Researcher: The target is a Deferribacterales protein containing a calcium/calmodulin-dependent protein kinase II association domain. The site mixes aromatic side chains with exposed loop backbone, so how can a minibinder cover the oily parts while satisfying the polar ones?

Target sequence: MNEKSLWKFLEKHLNAIYSGDFKTYEETSHKDLTLYEWFVAPHRIEGLSFHKFMMENNWASTHDGFNIHLTNKKAQVYNDTAILTYTLIISYKNEGKIEHKVVNETRVVIKFGNTLKVVHVHKSPGK

Starting binder: GFNLHLKPIPGMTPSQKKYYRFAKKLLVFQAEEADRLVKEGKITEEEAQQFVKDVQERLQENLKEHNHFF

Predicted structure:
């Protein structure tokens, strides 16, 4: 696995989330995806139905546009498995104002044949 | 079923009211997901009850603390 292609894949996956593109999100995720999302639950969330629900409800308020920026990026590659850690900065318009969210994230990506899929997500507050 | 109860706060701002309405929908969704996992045999009824209770408590905490993610 090539680090440049991993970060390009991750940006595709993240843009799908914040644009509400569930089809691309589903294509870039493993069906057994697990997630820790501190503001939703103190427990592991499993499957893709959670993100489908969140996207359908515009939970991030990004329907009118957004920008993502990744900082503090690190890729740890072990054969077909990559651990991607980074700080995500999301800029978006909410009620006429530009707002920012900062999240520390870990996403585990596995190569299945010719395809990359996110299999695990862990998030914590960035600020 | 589950005993779903998310308490409003006196004097909520418009932002808190928006979050409260979303959090109620999210709690119902999470309860439905927990029930599905029980029916699929992936978790026990006891585990589902605890999960839903913990989700409710977290959403309640977020409302009080003005969680900045929303």
């Amino acid at each position: 696995m090539n680090e440049k292609s991993l970060w390009k894949f991750l940006e595709k996956h993240l843009n799908a989330i914040y644009s509400g593109d569930f089809k691309t999100y589903e294509e870039t995720s493993h069906k057994d995806l697990t997630l820790y999302e501190w503001f939703v639950a103190p427990h592991r969330i499993e499957g893709l139905s959670f993100h489908k629900f969140m996207m359908e409800n515009n939970w991030a308020s990004t329907h009118d546009g957004f920008n993502i920026h990744l900082t503090n990026k690190k890729a740890q590659v072990y054969n077909d498995t990559a651990i991607l850690t980074y700080t995500l900065i999301i800029s978006y318009k909410n009620e006429g104002k530009i707002e920012h969210k900062v999240v520390n994230e870990t996403r585990v990506v596995i190569k299945f044949g010719n395809t990359l899929k996110v299999v695990h997500v862990h998030k914590s507050p960035g600020k | 079923g589950f005993n779903l109860h998310l308490k409003p706060i006196p004097g909520m701002t418009p932002s808190q009211k928006k979050y409260y309405r979303f959090a109620k929908k999210l709690l119902v969704f999470q309860a439905e997901e927990a029930d599905r996992l029980v029916k699929e045999g992936k978790i026990t009824e006891e585990e589902a009850q605890q999960f839903v209770k913990d989700v409710q408590e977290r959403l309640q905490e977020n409302l009080k603390e003005h969680n900045h993610f929303f």

Modeller: The binder starts with two helices and a tail against that surface. All structures and binding changes here are computed predictions, not experimental observations. Each step mutates the parent, meaning the best binder so far.

Researcher: What does L59E do? L59, in the binder's second helix, just grazes target F39 and V40.

Modeller: Predicted affinity falls, and there is no reliable pose from which to read new contacts. A charge may be costly beside these nonpolar residues, or the leucine may support the binder's fold.

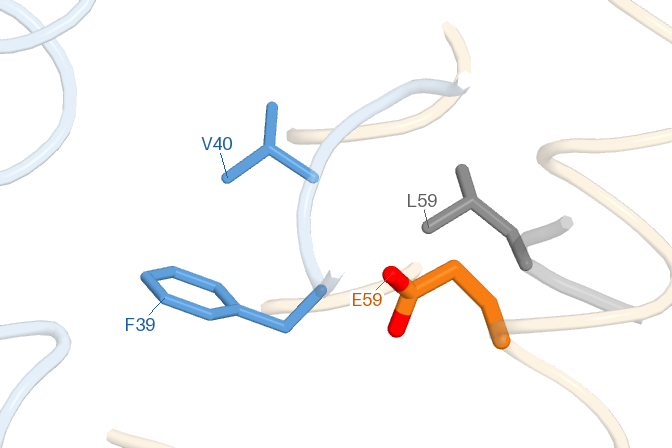
L59E beside target F39 and V40, with the old side chain gray, the new one orange and target residues blue. Each close-up shows one of several predicted models, with close polar atoms joined by dashes; the discussion ignores those that don't recur across predictions.

Researcher: And Q30D, in the first helix? The glutamine lightly touches target V40, A41 and I45.

Modeller: The modelled interaction gets weaker, and the binder's placement is again uncertain. Aspartate probably gives up water here without finding a polar partner, and it also suits helices poorly.

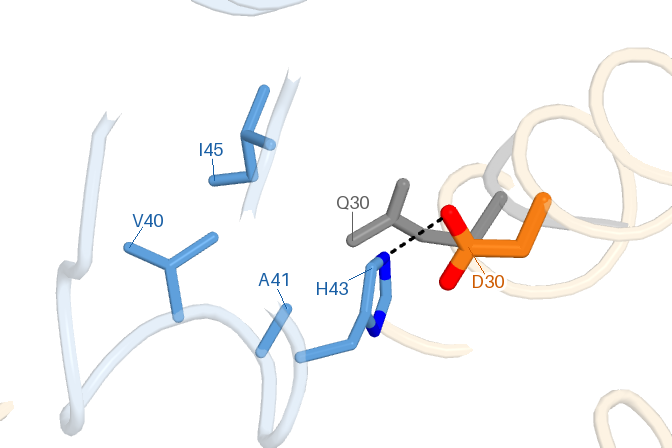
Q30D with target V40, A41, H43 and I45.

Researcher: In the tail, the backbone of H68 hydrogen-bonds to target K101. What about H68W?

Modeller: Predicted affinity holds steady. W68 loses that bond and only brushes target F39. Binder F69 gains target I90, while binder F22 loses target N57. These shifts may cancel, and the parent stays.

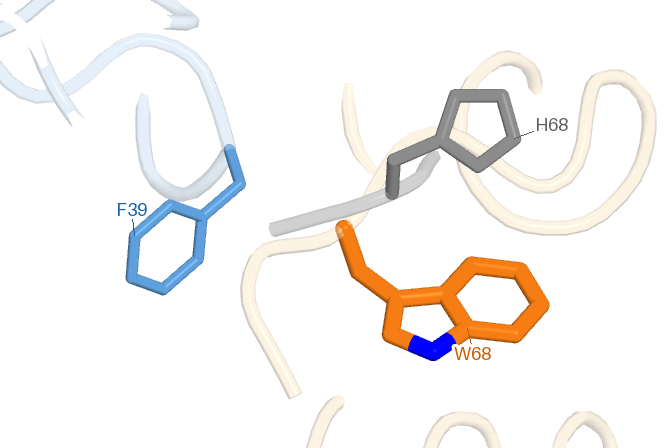
H68W near target F39, with the old binder superimposed on the new pose.

Researcher: How does Q30E fare, replacing the glutamine that skims target V40, A41 and I45?

Modeller: It is predicted to destabilize the complex. E30 makes only glancing contact with target V40 and F50. Glutamate is nearly glutamine's shape, which suggests that negative charge is the trouble in these nonpolar surroundings.

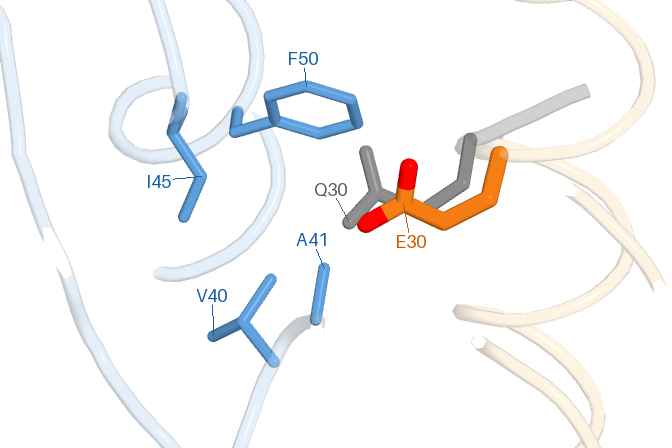
Q30E with target V40, A41, I45 and F50.

Researcher: F51, in the second helix, rests against target H43. What happens with F51R?

Modeller: The modelled interface improves, and this becomes the parent. R51 still lies against H43, while binder R58 loses contact with target P42. The contacts don't explain the gain, though a side chain with a polar tip may suit this spot better than a phenyl ring.

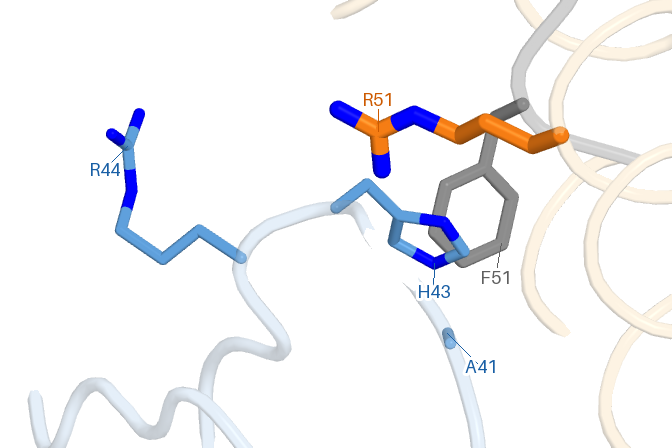
F51R with target A41, H43 and R44.

Researcher: What about K53Q? Binder K53, in the same helix, has no lasting contact with the target.

Modeller: The modelled interaction is essentially unchanged, so the lysine stays. Q53 finds no partner either, and its charge probably matters little to the interface.

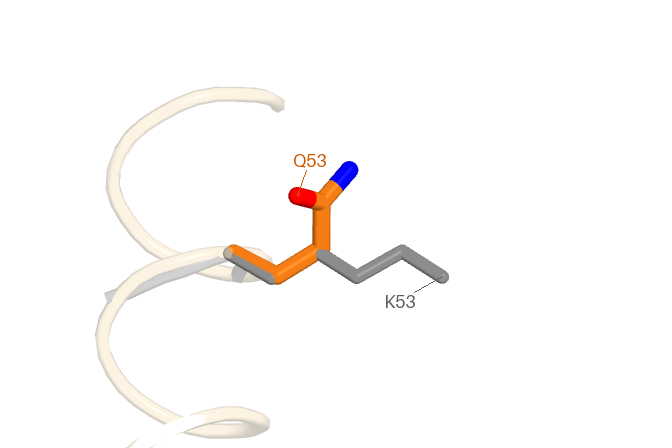
K53Q, with no target residue near enough to draw.

Researcher: And I9V? I9 sits in a binder loop, also without steady target contact.

Modeller: Predicted affinity stays level. V9 remains out of contact, and although the backbone of binder S15 gains a hydrogen bond to target E95, no benefit follows. I9 is retained.

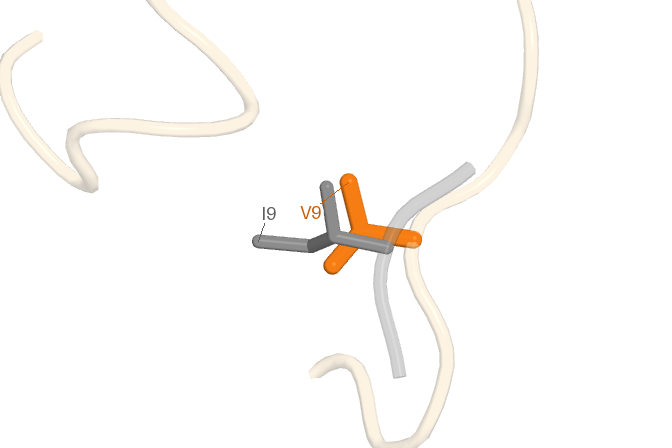
I9V, with no target residue within drawing range.

Researcher: In this parent, tail residue F69 leans on target W59 and K101. What does F69Y do?

Modeller: It is predicted to leave the complex about as stable, so it isn't adopted. Y69 touches target W38, F39, W59, K101 and V103, with a backbone hydrogen bond to K101. Phenylalanine makes those same contacts in the starting design, so the hydroxyl seems to add little.

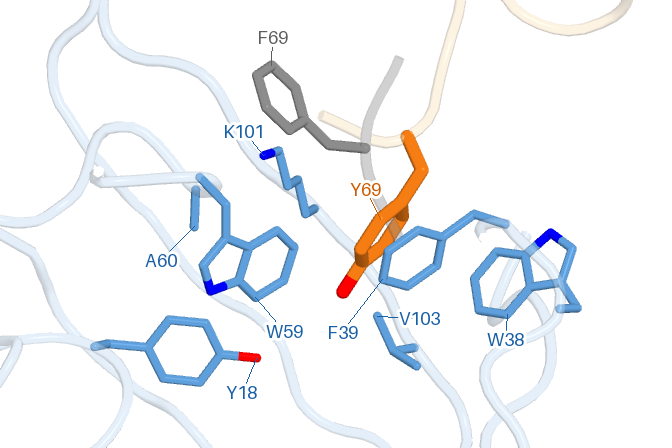
F69Y among target Y18, W38, F39, W59, A60, K101 and V103.

Researcher: F29, in the first helix, covers target S49, F50 and F53. How about F29L?

Modeller: The modelled interface deteriorates. L29 reaches only F53. Binder L26 picks up target F50 and binder R58 picks up target F39, but that doesn't compensate. The broad ring probably spans this stretch of target helix in a way leucine cannot.

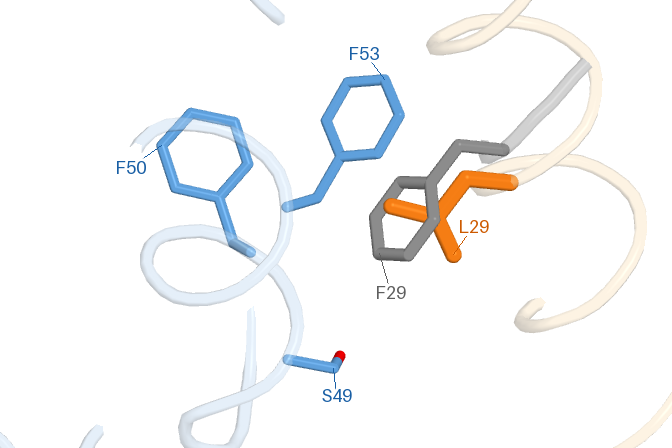
F29L against target S49, F50 and F53.

Researcher: What of F70I? The binder's terminal phenylalanine contacts target Y18, W59 and I90.

Modeller: There is no appreciable change in predicted affinity. I70 settles against target F39 and W59, and binder H68 regains its backbone bond to target K101. The tail apparently accepts a branched hydrophobic residue here, but the parent keeps F70.

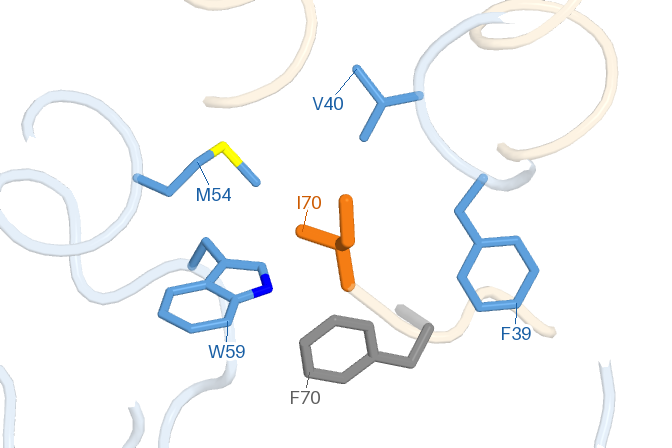
F70I with target F39, V40, M54 and W59, the old binder overlaid on the new pose.

Researcher: And F70Y, for that same ring on target Y18, W59 and I90?

Modeller: The modelled interface is comparable, and the parent stands. Y70 lies against target W38, F39, K101 and V103, and its backbone hydrogen-bonds to target Y18 and K123. Such different contacts with similar outcomes suggest a tail with several equivalent resting places.

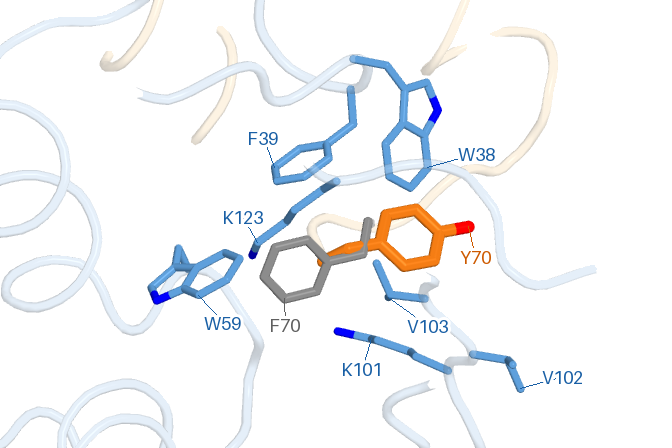
F70Y with target W38, F39, W59, K101, V102, V103 and K123.

Researcher: What does Q30M do? In this parent, Q30 makes faint contact with target V40, H43, I45 and F50.

Modeller: Predicted affinity rises sharply, and M30 joins R51 in the parent. The methionine nestles against V40, I45 and F50. Binder R58 gains contacts with target F39, V40 and P42, while binder K25 leaves target F53. A flexible, nonpolar side chain probably fills this hydrophobic patch without the cost of shedding water from an amide or acid. That would also account for the weaker predictions with aspartate and glutamate.

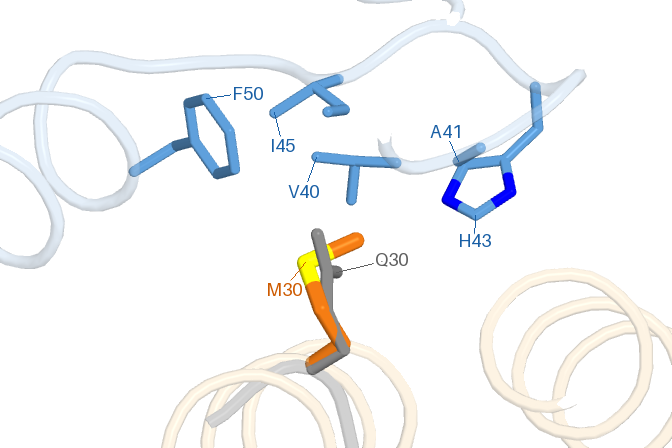
Q30M with target V40, A41, H43, I45 and F50.

Researcher: R58, in the second helix, hydrogen-bonds to the backbone of target W38 and runs along F39, V40, A41 and P42. What about R58L?

Modeller: The modelled interaction gets weaker. L58 keeps F39, V40 and A41 but loses P42 and the hydrogen bond. Binder M30 also loses target F50, while binder K25 returns to target F53. Arginine likely does two jobs, covering the loop with its chain and bonding through its tip, and leucine can do only the first.

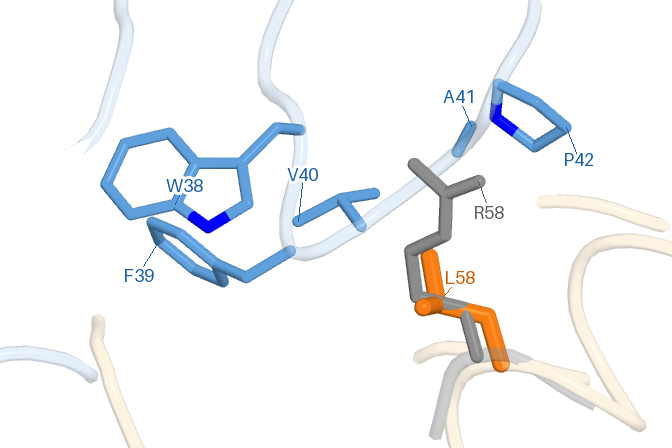
R58L along target W38, F39, V40, A41 and P42.

Researcher: Nearby, binder V55 sits on target V40 and A41. How does V55I compare?

Modeller: Predicted affinity hardly moves, so valine remains. I55 touches target A41 and H43, and binder M30 loses target V40. The extra carbon seems to redistribute the packing without adding to it.

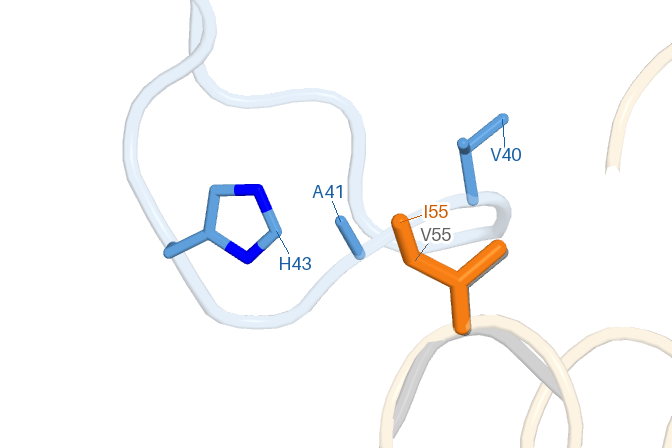
V55I with target V40, A41 and H43.

Researcher: With M30 present, binder F69 contacts target F39, W59, K101 and V103. What does F69Y do in this setting?

Modeller: The modelled interaction is about as strong as before. Y69 keeps those contacts and adds target W38. Either ring appears to serve in both parents, and F69 stays.

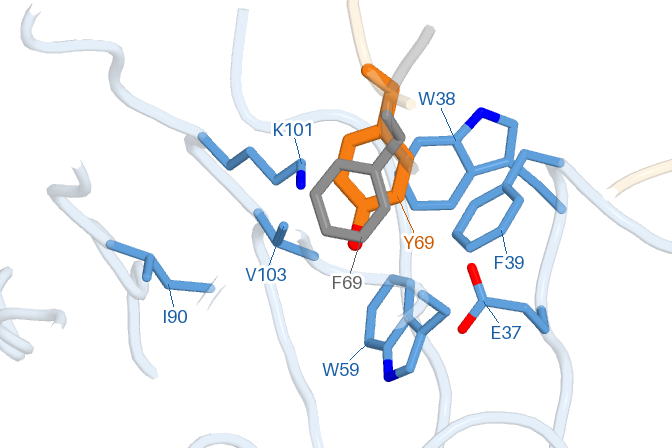
F69Y among target E37, W38, F39, W59, I90, K101 and V103.

Researcher: N62, in the second helix, hydrogen-bonds to the backbone of target F39. What happens with N62L?

Modeller: The mutation is predicted to destabilize the complex. L62 touches F39 but cannot make the bond, and binder R58 loses its contact with F39. Leucine is similar in size, so the likely cost is a target backbone group left without its partner.

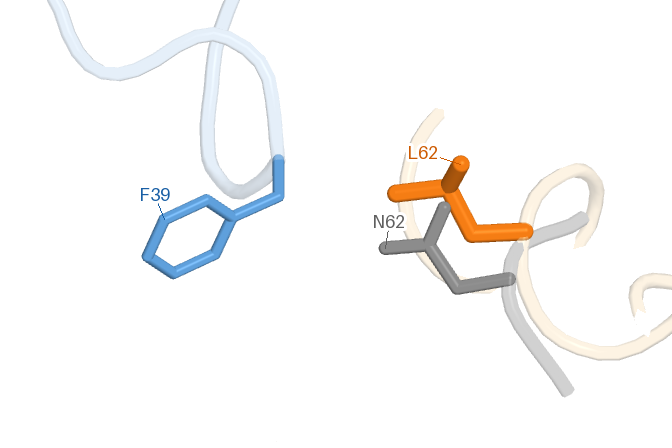
N62L beside target F39.

Researcher: And L26E? That leucine in the first helix lies against target V40 and F53.

Modeller: Predicted affinity falls. E26 retains F53 but loses V40. Binder R58 slips off target P42, while binder K25 gains target F53. As at position 30, a carboxylate is probably a poor match for the nonpolar surface.

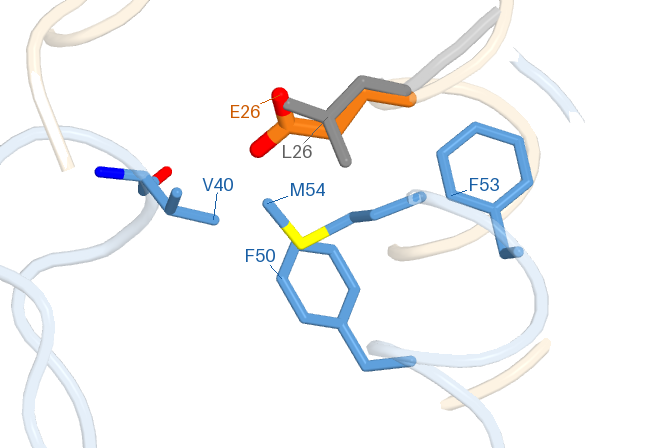
L26E with target V40, F50, F53 and M54.

Researcher: Binder R51 rests on target H43. What about R51Q?

Modeller: The modelled interface is much the same, so R51 stays. Q51 also lies against H43. Positive charge therefore seems unnecessary, and the earlier gain may come from replacing phenylalanine with something polar.

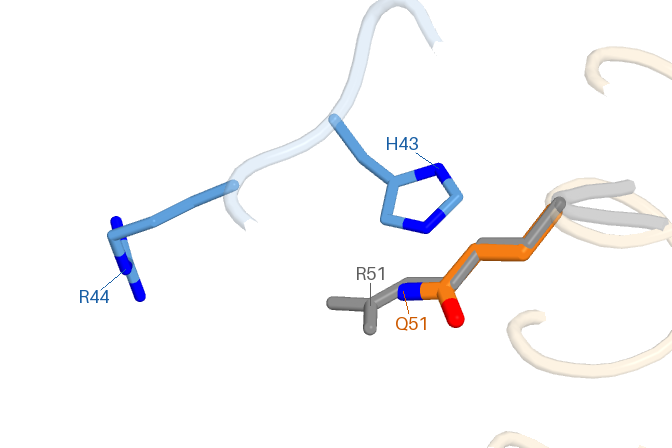
R51Q with target H43 and R44.

Researcher: Which design comes out best overall?

Modeller: The one carrying Q30M+F51R. Its modelled interaction is far stronger than that of the starting binder, and its interface is predicted with confidence.

Final binder: GFNLHLKPIPGMTPSQKKYYRFAKKLLVFMAEEADRLVKEGKITEEEAQQRVKDVQERLQENLKEHNHFF

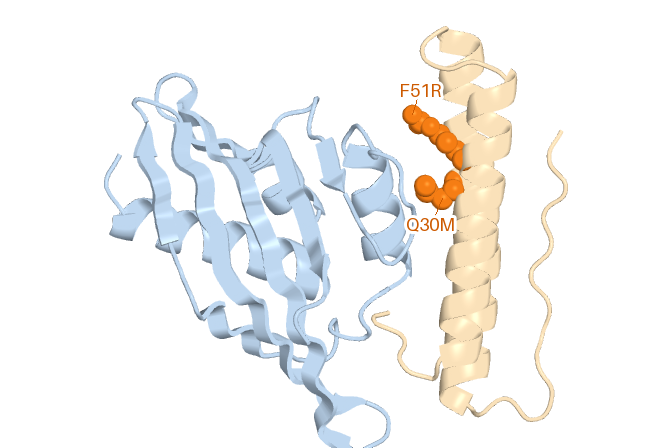
The final complex, with the target pale blue, the binder pale orange and the side chains changed by Q30M+F51R as orange spheres.

Researcher: So what does this target want from a binder?

Modeller: The predictions favor a nonpolar face on the first helix. That means methionine at 30 against target V40, I45 and F50, leucine at 26 against target V40 and F53, and an aromatic ring at 29 across target S49, F50 and F53. Binder F22 extends this face toward target W59, and binder K18 and E33 hydrogen-bond to target S61 and S49, though no step tests those three positions.

On the second helix, they favor side chains that can bond to the target loop's backbone: arginine at 58 for W38 and asparagine at 62 for F39. Valine or isoleucine serves at 55, and arginine or glutamine at 51, beside target H43. The tail is more tolerant, taking phenylalanine or tyrosine at 69, and either of those or isoleucine at 70.

The predictions argue against acidic residues at binder positions 26, 30 and 59, shrinking the ring at 29 to leucine, and trading the hydrogen bonds at 58 and 62 for hydrophobic contact alone.